Nanobody substitutions against a bacterial MPN domain-containing protein

The target, an MPN domain-containing protein from bacteria: MKQLLELKEPLGIIDSSSALFSKIKRMRINYSQENAIFFYLDTKNKLIKSEVLFKGGLNSCNIDPRTLFRRALKLNSNSIIFAHNHPSGDLTPSDEDCRITGRISKAGEIIGICLLDSVTFNKKEYYSFWKEVED

The starting nanobody, numbered sequentially along the chain: QVQLVESGGGLVQAGGSLRLSCAASGYTFSSYSMGWFRQAPGKEREGVAAMDSNGLFKLYADSVKGRFTISRDKGKNTVYLQMDSLKPEDTATYYCAAARGGLYPPDFTQWGQGTQVTVSS

Here is the predicted structure of the unmutated complex.
């Protein structure tokens, strides 16, 4: 069913990391475990869908790019955003987090579905990978 | 081959404004993410602002939020950085950069030569 009267809903557009975090804060997330969340966006940065990938365990998040991009393609996504939490609440990306983010970004470049941001979050705040400066 | 050329730098008093321009040639501008980076003498290069290829998703360094605005003109293959309320700490060489992927900083692999911005107290 198409909802024509709901076109003014501001939470459907994600144009910044803070807008993304506002969306995350409204989600029901079990912060005692690691969660990976994928946001699939259209050409106008309107949210098509968000998906919480539950990885199990308290210490790691393992993201399969094949699953992610299969889903992104099925949704006709223009771009994606990746977000995850650490059960400890620590916002510092691990070396593994950086490697996974880099793999997703490279795959997105090849497929034509760009990674706009990668965010680590907890209940109170977030850290965007954009703020990192590389040598 | 892709070329990026910055312009609009200069000397300005604290509190003043400058507008940087980055002209792109040699590729389809509309398919690239664009960013501005800066490096002061003796410091590491840092990201300042970036935006996706359609200009709708924007990121800013915390130190410039509310003062700097990134924008683009697809018709002229140009990206801009409007810098208001300038501070001496903003003194740096400013670089335009482009990425084929998204906004992940290591993916910015195409760089301009830089333009100097000096903010006097």
């Amino acid at each position: 069913m198409k909802q024509l009267l709901e076109l003014k809903e501001p939470l459907g557009i994600i144009d910044s990391s803070s807008a993304l975090f506002s969306k995350i804060k409204r989600m029901r997330i079990n912060y005692s475990q690691e969660n990976a969340i994928f946001f699939y966006l259209d050409t106008k940065n309107k949210l098509i869908k968000s998906e919480v990938l539950f990885k199990g365990g308290l210490n790691s998040c393992n993201i399969d790019p094949r699953t992610l991009f299969r889903r992104a393609l099925k949704l006709n996504s223009n771009s994606i955003i990746f977000a995850h939490n650490h059960p400890s609440g620590d916002l510092t990306p691990s070396d593994e987090d950086c490697r996974i983010t880099g793999r997703i970004s490279k795959a997105g470049e090849i497929i034509g579905i760009c990674l706009l941001d990668s965010v680590t979050f907890n209940k109170k705040e977030y850290y965007s990978f954009w703020k990192e400066v590389e040598d | 081959q892709v070329q990026l050329v910055e312009s609009g730098g200069g000397l300005v008093q604290a509190g003043g404004s400058l507008r940087l321009s980055c002209a792109a040639s040699g590729y389809t501008f509309s398919s690239y993410s664009m960013g501005w980076f800066r490096q002061a003498p003796g410091k590491e290069r840092e990201g300042v602002a970036a935006m996706d290829s359609n200009g709708l998703f924007k990121l800013y360094a915390d130190s410039v939020k509310g003062r700097f605005t990134i924008s683009r003109d697809k018709g002229k293959n140009t990206v801009y950085l409007q810098m208001d309320s300038l501070k001496p700490e903003d003194t740096a060489t400013y670089y335009c950069a482009a990425a084929r992927g998204g906004l992940y900083p290591p993916d910015f692999t195409q760089w301009g030569q830089g333009t100097q911005v000096t903010v006097s107290s």

Every structure and effect described here comes from computational prediction rather than measurement.

1. The pair P105H and D107L is flagged for a large predicted loss of affinity. In the starting design, the binder's P105 in CDR3 rests against target W130, while its D107 hydrogen-bonds to target S105 and sits near the like-charged E109. The variant has no reliable docked position, so its contacts cannot be read. Either substitution could be responsible, and the starting design remains the current lead.

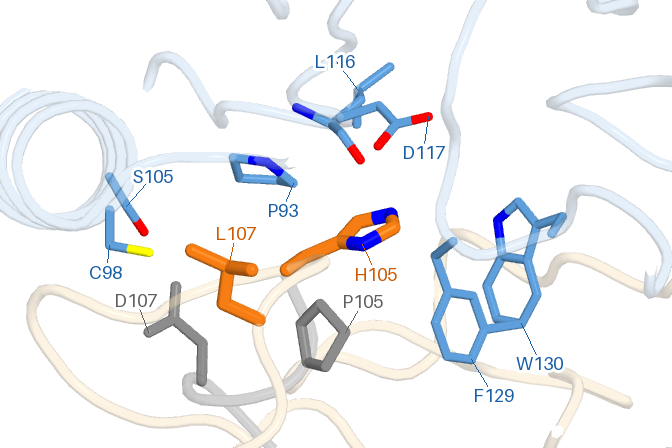
P105H and D107L near target S105, F129 and W130, with old side chains in gray, new ones in orange and target residues in blue. These views use one predicted model apiece and draw its polar contacts as dashes; the discussion ignores those that don't recur across predictions.

2. The variant with F57V and L103V is predicted to bind much less tightly than the current lead. The binder's F57, in CDR2, lies against target I14, D15, S16, I81, L116 and D117. Its L103, in CDR3, also touches target L116 and makes a backbone hydrogen bond with L115. Valine is shorter than either residue and may leave this patch poorly covered, but the model cannot place the variant confidently, and the two effects cannot be separated.

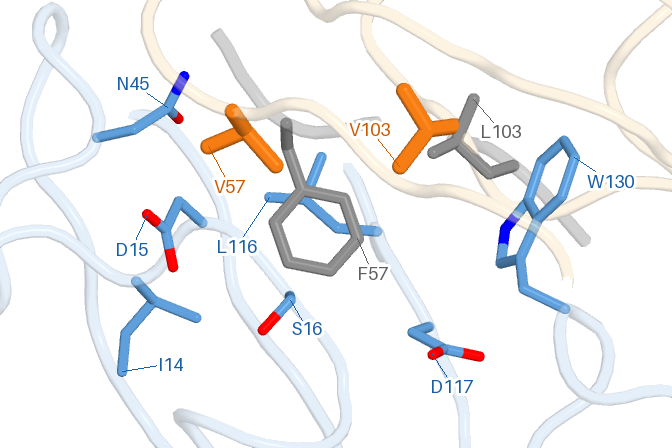
F57V and L103V with target I14, D15, S16, L116 and D117.

3. For G101L, predicted affinity is lower than that of the current lead. The binder's G101, in CDR3, only grazes target E109 and C114, whereas leucine settles against target E109 and G112. More contact is not automatically helpful. A greasy side chain is a poor partner for a carboxylate, and the loop may also depend on the backbone freedom of glycine.

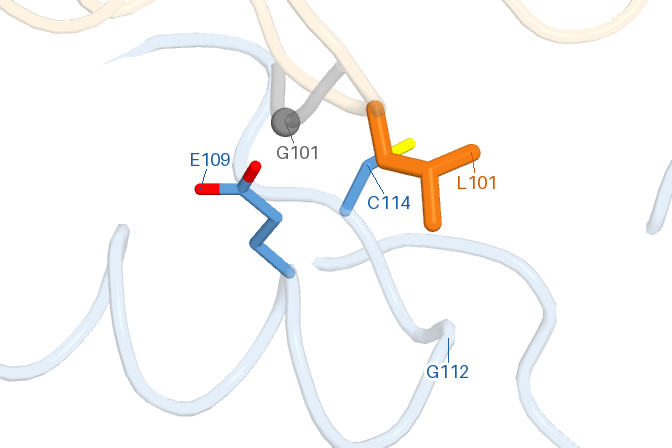
G101L with target E109, G112 and C114.

4. Introduce L103F and P105S, and predicted binding declines sharply. Both sit in CDR3, where L103 meets target L115 and L116, and P105 meets target W130. Phenylalanine may be too bulky, while serine gives up the ring that stiffens the loop and lies against the tryptophan. With no dependable model of the complex, both explanations remain guesses.

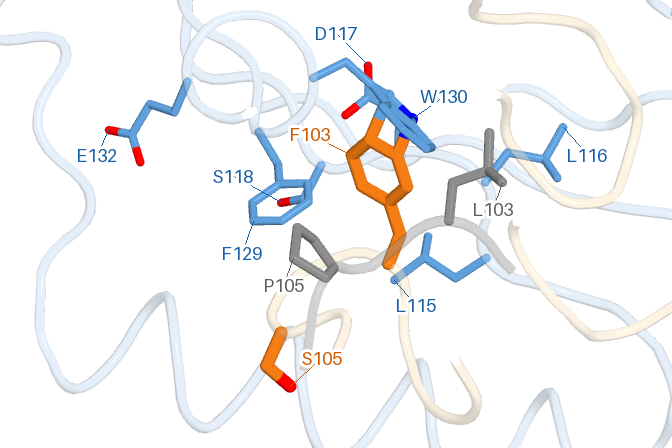
L103F and P105S with target L115, L116, F129 and W130.

5. A99S with D107R is flagged for a predicted gain in affinity. Binder position 99 makes no consistent target contact as either alanine or serine. At position 107, arginine trades the aspartate's hydrogen bond for packing against target S105 and K106, and forms a salt bridge with E109. The binder's G101 also gains a backbone hydrogen bond to target S105. Turning charge repulsion into attraction is the likely explanation, although an effect of A99S on the loop cannot be excluded. Both substitutions are carried forward in the current lead.

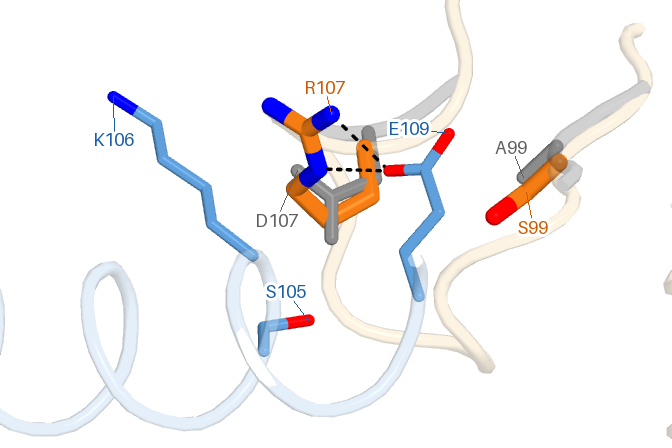
D107R and A99S with target S105, K106 and E109.

6. The G101V variant is expected to bind far less tightly than the current lead. Valine presses against target E109, but the backbone hydrogen bond from this position to target S105 disappears. Elsewhere, the binder's F37 loses target W130, its R100 loses E109, and its L103 loses the backbone bond with L115. These scattered changes suggest that a side chain here shifts the way CDR3 sits.

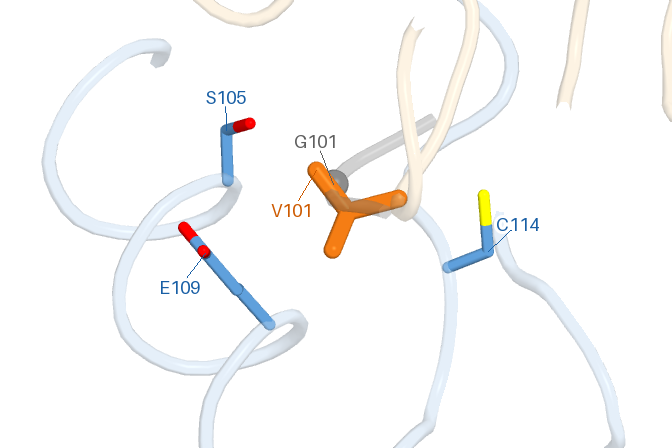
G101V with target S105, E109 and C114.

7. For L56P, predicted affinity is much lower. The binder's L56, in CDR2, leans on target K44, while proline touches D15 and N45 instead. The nearby binder N54 loses its hydrogen bond to the backbone of target T43, and binder Y104 loses contact with target F129. Proline restricts the backbone and has no amide hydrogen, so it may bend CDR2 out of a useful shape.

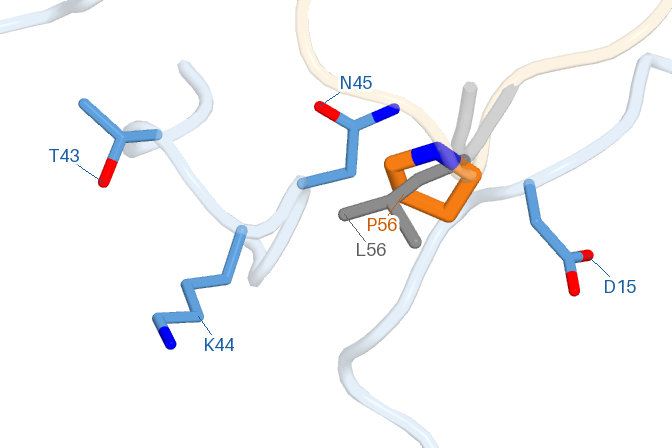
L56P with target D15, T43, K44 and N45.

8. Combine F57W and R100I, and the prediction is a steep decline in binding. Tryptophan keeps binder position 57 aromatic but needs more room in the patch around target I14, I81 and L116. Isoleucine removes a positive charge from CDR3 where R100 lies against target E109. Either could be costly, and the variant's placement is too uncertain to tell which.

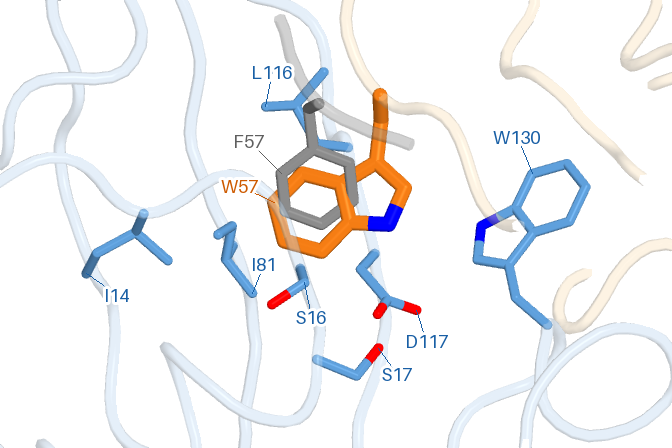
F57W with target I14, S16, I81, L116 and D117.

9. P105H, now on its own, is flagged for a large predicted loss. In the current lead, the binder's P105 nestles against target W130, E132 and V133. With histidine, no trustworthy binding arrangement emerges. This substitution is therefore damaging without D107L, its partner in round 1. The compact shape of proline, its hold on the loop backbone, or both probably matter.

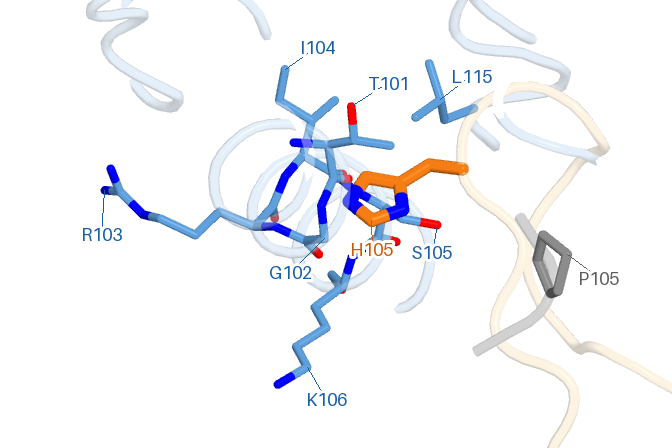
P105H laid onto the earlier design's pose, with target T101, I104, S105, K106 and L115.

10. The variant carrying D52E and P105A is predicted to bind much more weakly than the current lead. The binder's D52, in CDR2, hydrogen-bonds to target N45, and glutamate keeps the charge but may overreach that partner. Alanine at position 105 offers target W130 less surface and loosens the loop. The complex cannot be modelled with confidence. The result agrees with a need for proline, but it does not isolate either substitution.

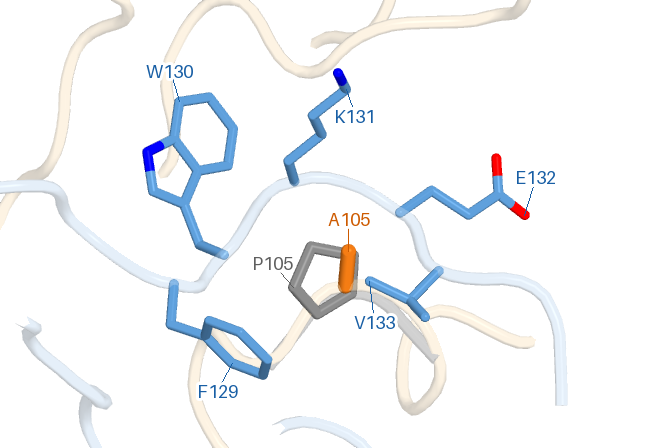
P105A with target F129, W130, K131, E132 and V133.

11. For G101N, computed affinity is far lower. Asparagine hydrogen-bonds to the backbone of target S105 and touches E109 and C114. The binder also gains contacts from R45 to target V133 and from P105 to target F129, yet its F37, R100 and L103 lose the same interactions as with valine. Since leucine, valine and a polar asparagine all fare worse, greasiness alone cannot be the problem. The loop seems to need the small size or flexibility of glycine.

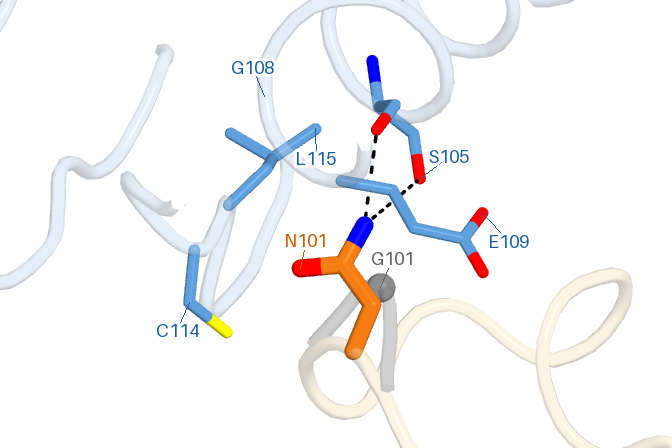
G101N with target S105, E109, C114 and L115.

12. Introduce G102R, and expected binding falls steeply. The binder's G102, in CDR3, merely brushes target C114 and L115, and the arginine variant has no convincing docked position. Light contact does not necessarily mean spare room. A long, charged side chain may not fit here, or the turn may require glycine, but there are no new contacts to settle the question.

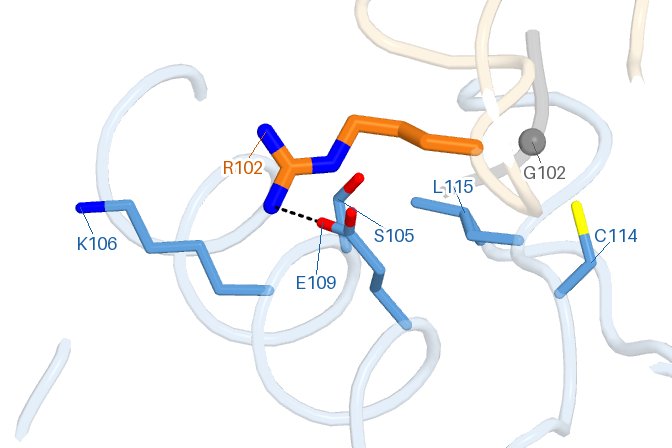
G102R with target E109, C114 and L115.

13. P106N is flagged for a predicted loss of affinity. The binder's P106 skims target E132 and E134, and asparagine is just as lightly engaged with V133. Farther away, binder L103 gains a backbone hydrogen bond to target W130, and binder Y104 bonds to the backbone of target S118. However, the binder's F37, D62 and R100 lose their respective contacts with target W130, K131 and E109. This proline probably contributes by shaping CDR3.

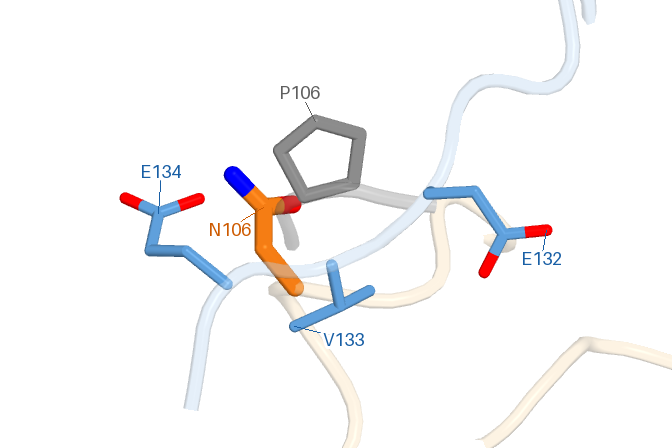
P106N with target E132, V133 and E134.

14. The F57L variant is predicted to bind far less tightly than the current lead. Leucine remains hydrophobic, but it lacks the flat ring that the binder's F57 spreads across target I14, D15, S16, I81, L116 and D117. The model no longer settles on a binding position. Because this substitution stands alone, it shows that position 57 is sensitive, and together with the valine and tryptophan variants it suggests a preference for the particular size and shape of phenylalanine.

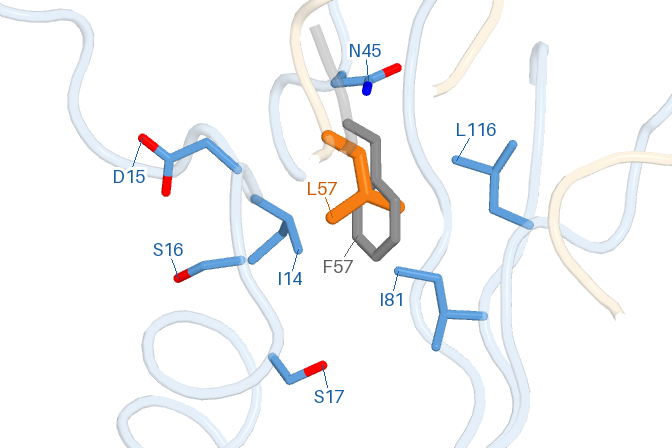
F57L with target I14, D15, S16, I81 and L116.

15. For Y104F, predicted affinity is much higher. The binder's Y104, in CDR3, contacts target T101, G102, S105 and F129. Phenylalanine keeps T101 and S105, leaves the others, and reaches target L115, L116, D117, W130 and V133. Removing the hydroxyl probably lets the ring settle into a largely nonpolar site without burying a polar group. The binder's framework adjusts too: E46 replaces D62 as the salt-bridge partner of target K131, A61 rests against that lysine, and the Y60 backbone hydrogen-bonds to target W130. Binder F37 and R100 lose their contacts with target W130 and E109, so those seem dispensable and may not explain the earlier declines. Y104F joins the current lead.

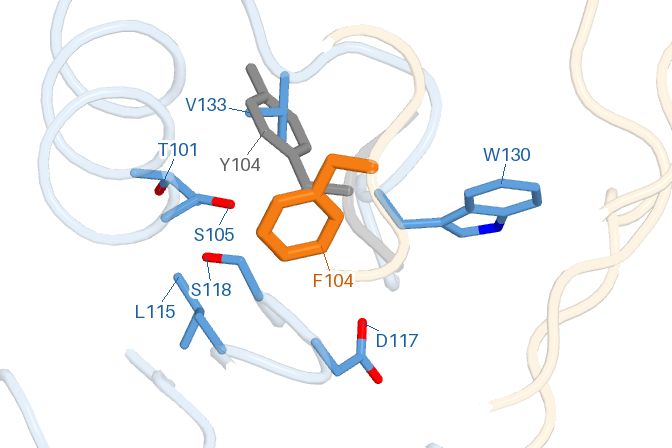
Y104F with target T101, S105, L115, D117, W130 and V133.

16. Make A50L and D52F together, and predicted binding drops sharply. In CDR2, the binder's small A50 sits against target W130, and its D52 hydrogen-bonds to target N45 while touching L116. Both substitutions add bulk, and phenylalanine cannot keep the hydrogen bond. Crowding is plausible, but without a credible model of the complex it cannot be assigned to either position.

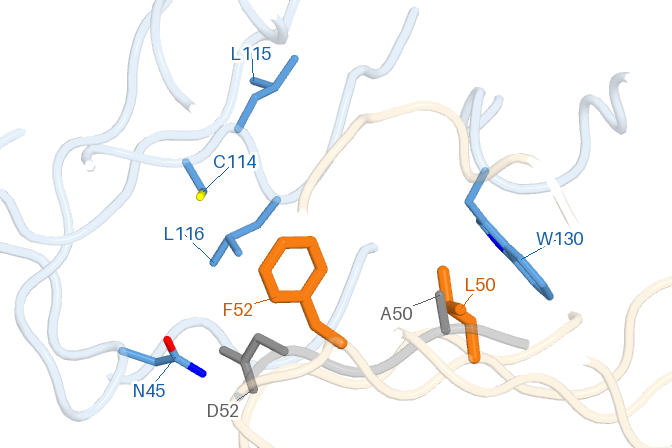
D52F and A50L with target N45, L116 and W130.

17. F57L with P105E is flagged for a large predicted loss. Leucine again removes the binder's ring from the patch around target I14 and L116. Glutamate replaces the proline lying against target W130 and K131, and although it could in principle pair with the lysine, no well-defined complex results. F57L was already damaging alone, so this round says little about glutamate itself.

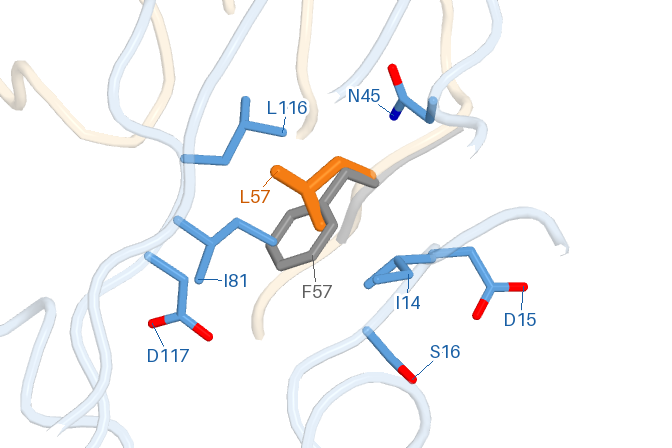
F57L laid onto the earlier design's pose, with target I14, D15, S16, I81 and L116.

18. The variant with F57L and G101E is expected to bind much less tightly than the current lead. Besides losing the ring at position 57, the binder gains a negative side chain where its G101 lightly touches target E109 and C114. Repulsion from E109 could add to the cost of replacing glycine. The variant's position on the target is unresolved, however, and F57L alone might account for the result.

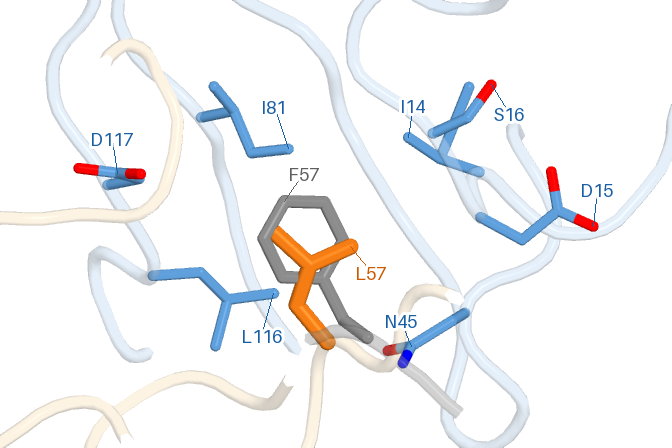
F57L with target I14, D15, S16, I81, L116 and D117.

The best design overall is the lead from round 15, which carries A99S, Y104F and D107R. It is predicted to bind much more tightly than the starting nanobody, and its interface is modelled with confidence.

Its sequence: QVQLVESGGGLVQAGGSLRLSCAASGYTFSSYSMGWFRQAPGKEREGVAAMDSNGLFKLYADSVKGRFTISRDKGKNTVYLQMDSLKPEDTATYYCAASRGGLFPPRFTQWGQGTQVTVSS

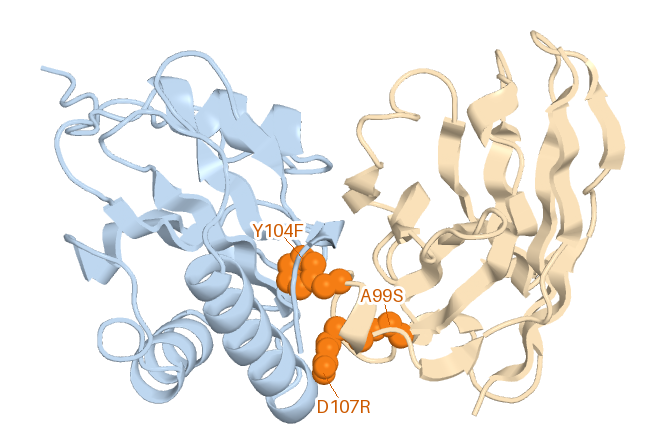
The whole final complex, with the target in pale blue, the binder in pale orange and the side chains that differ from the start as orange spheres.

For this target, the predictions favor phenylalanine at two binder positions: 57, against the target's I14 to S16 loop, I81 and L116, and 104, among target T101, L115, L116, W130 and V133. They also favor arginine over aspartate at binder position 107, where it pairs with target E109 and, in the final design, D135, although that substitution was only tested alongside A99S. Around these anchors, they favor keeping the binder's G101, G102, P105 and P106, which probably shape CDR3, and L56, which appears to help N54 reach the target backbone. The binder's small A50, hydrogen-bonding D52 and hydrophobic L103 are also worth keeping, with less certainty because they were only changed in pairs. The predictions argue against adding side chains at the CDR3 glycines, replacing its prolines, putting proline at position 56, giving up the ring at position 57 or restoring the hydroxyl at position 104.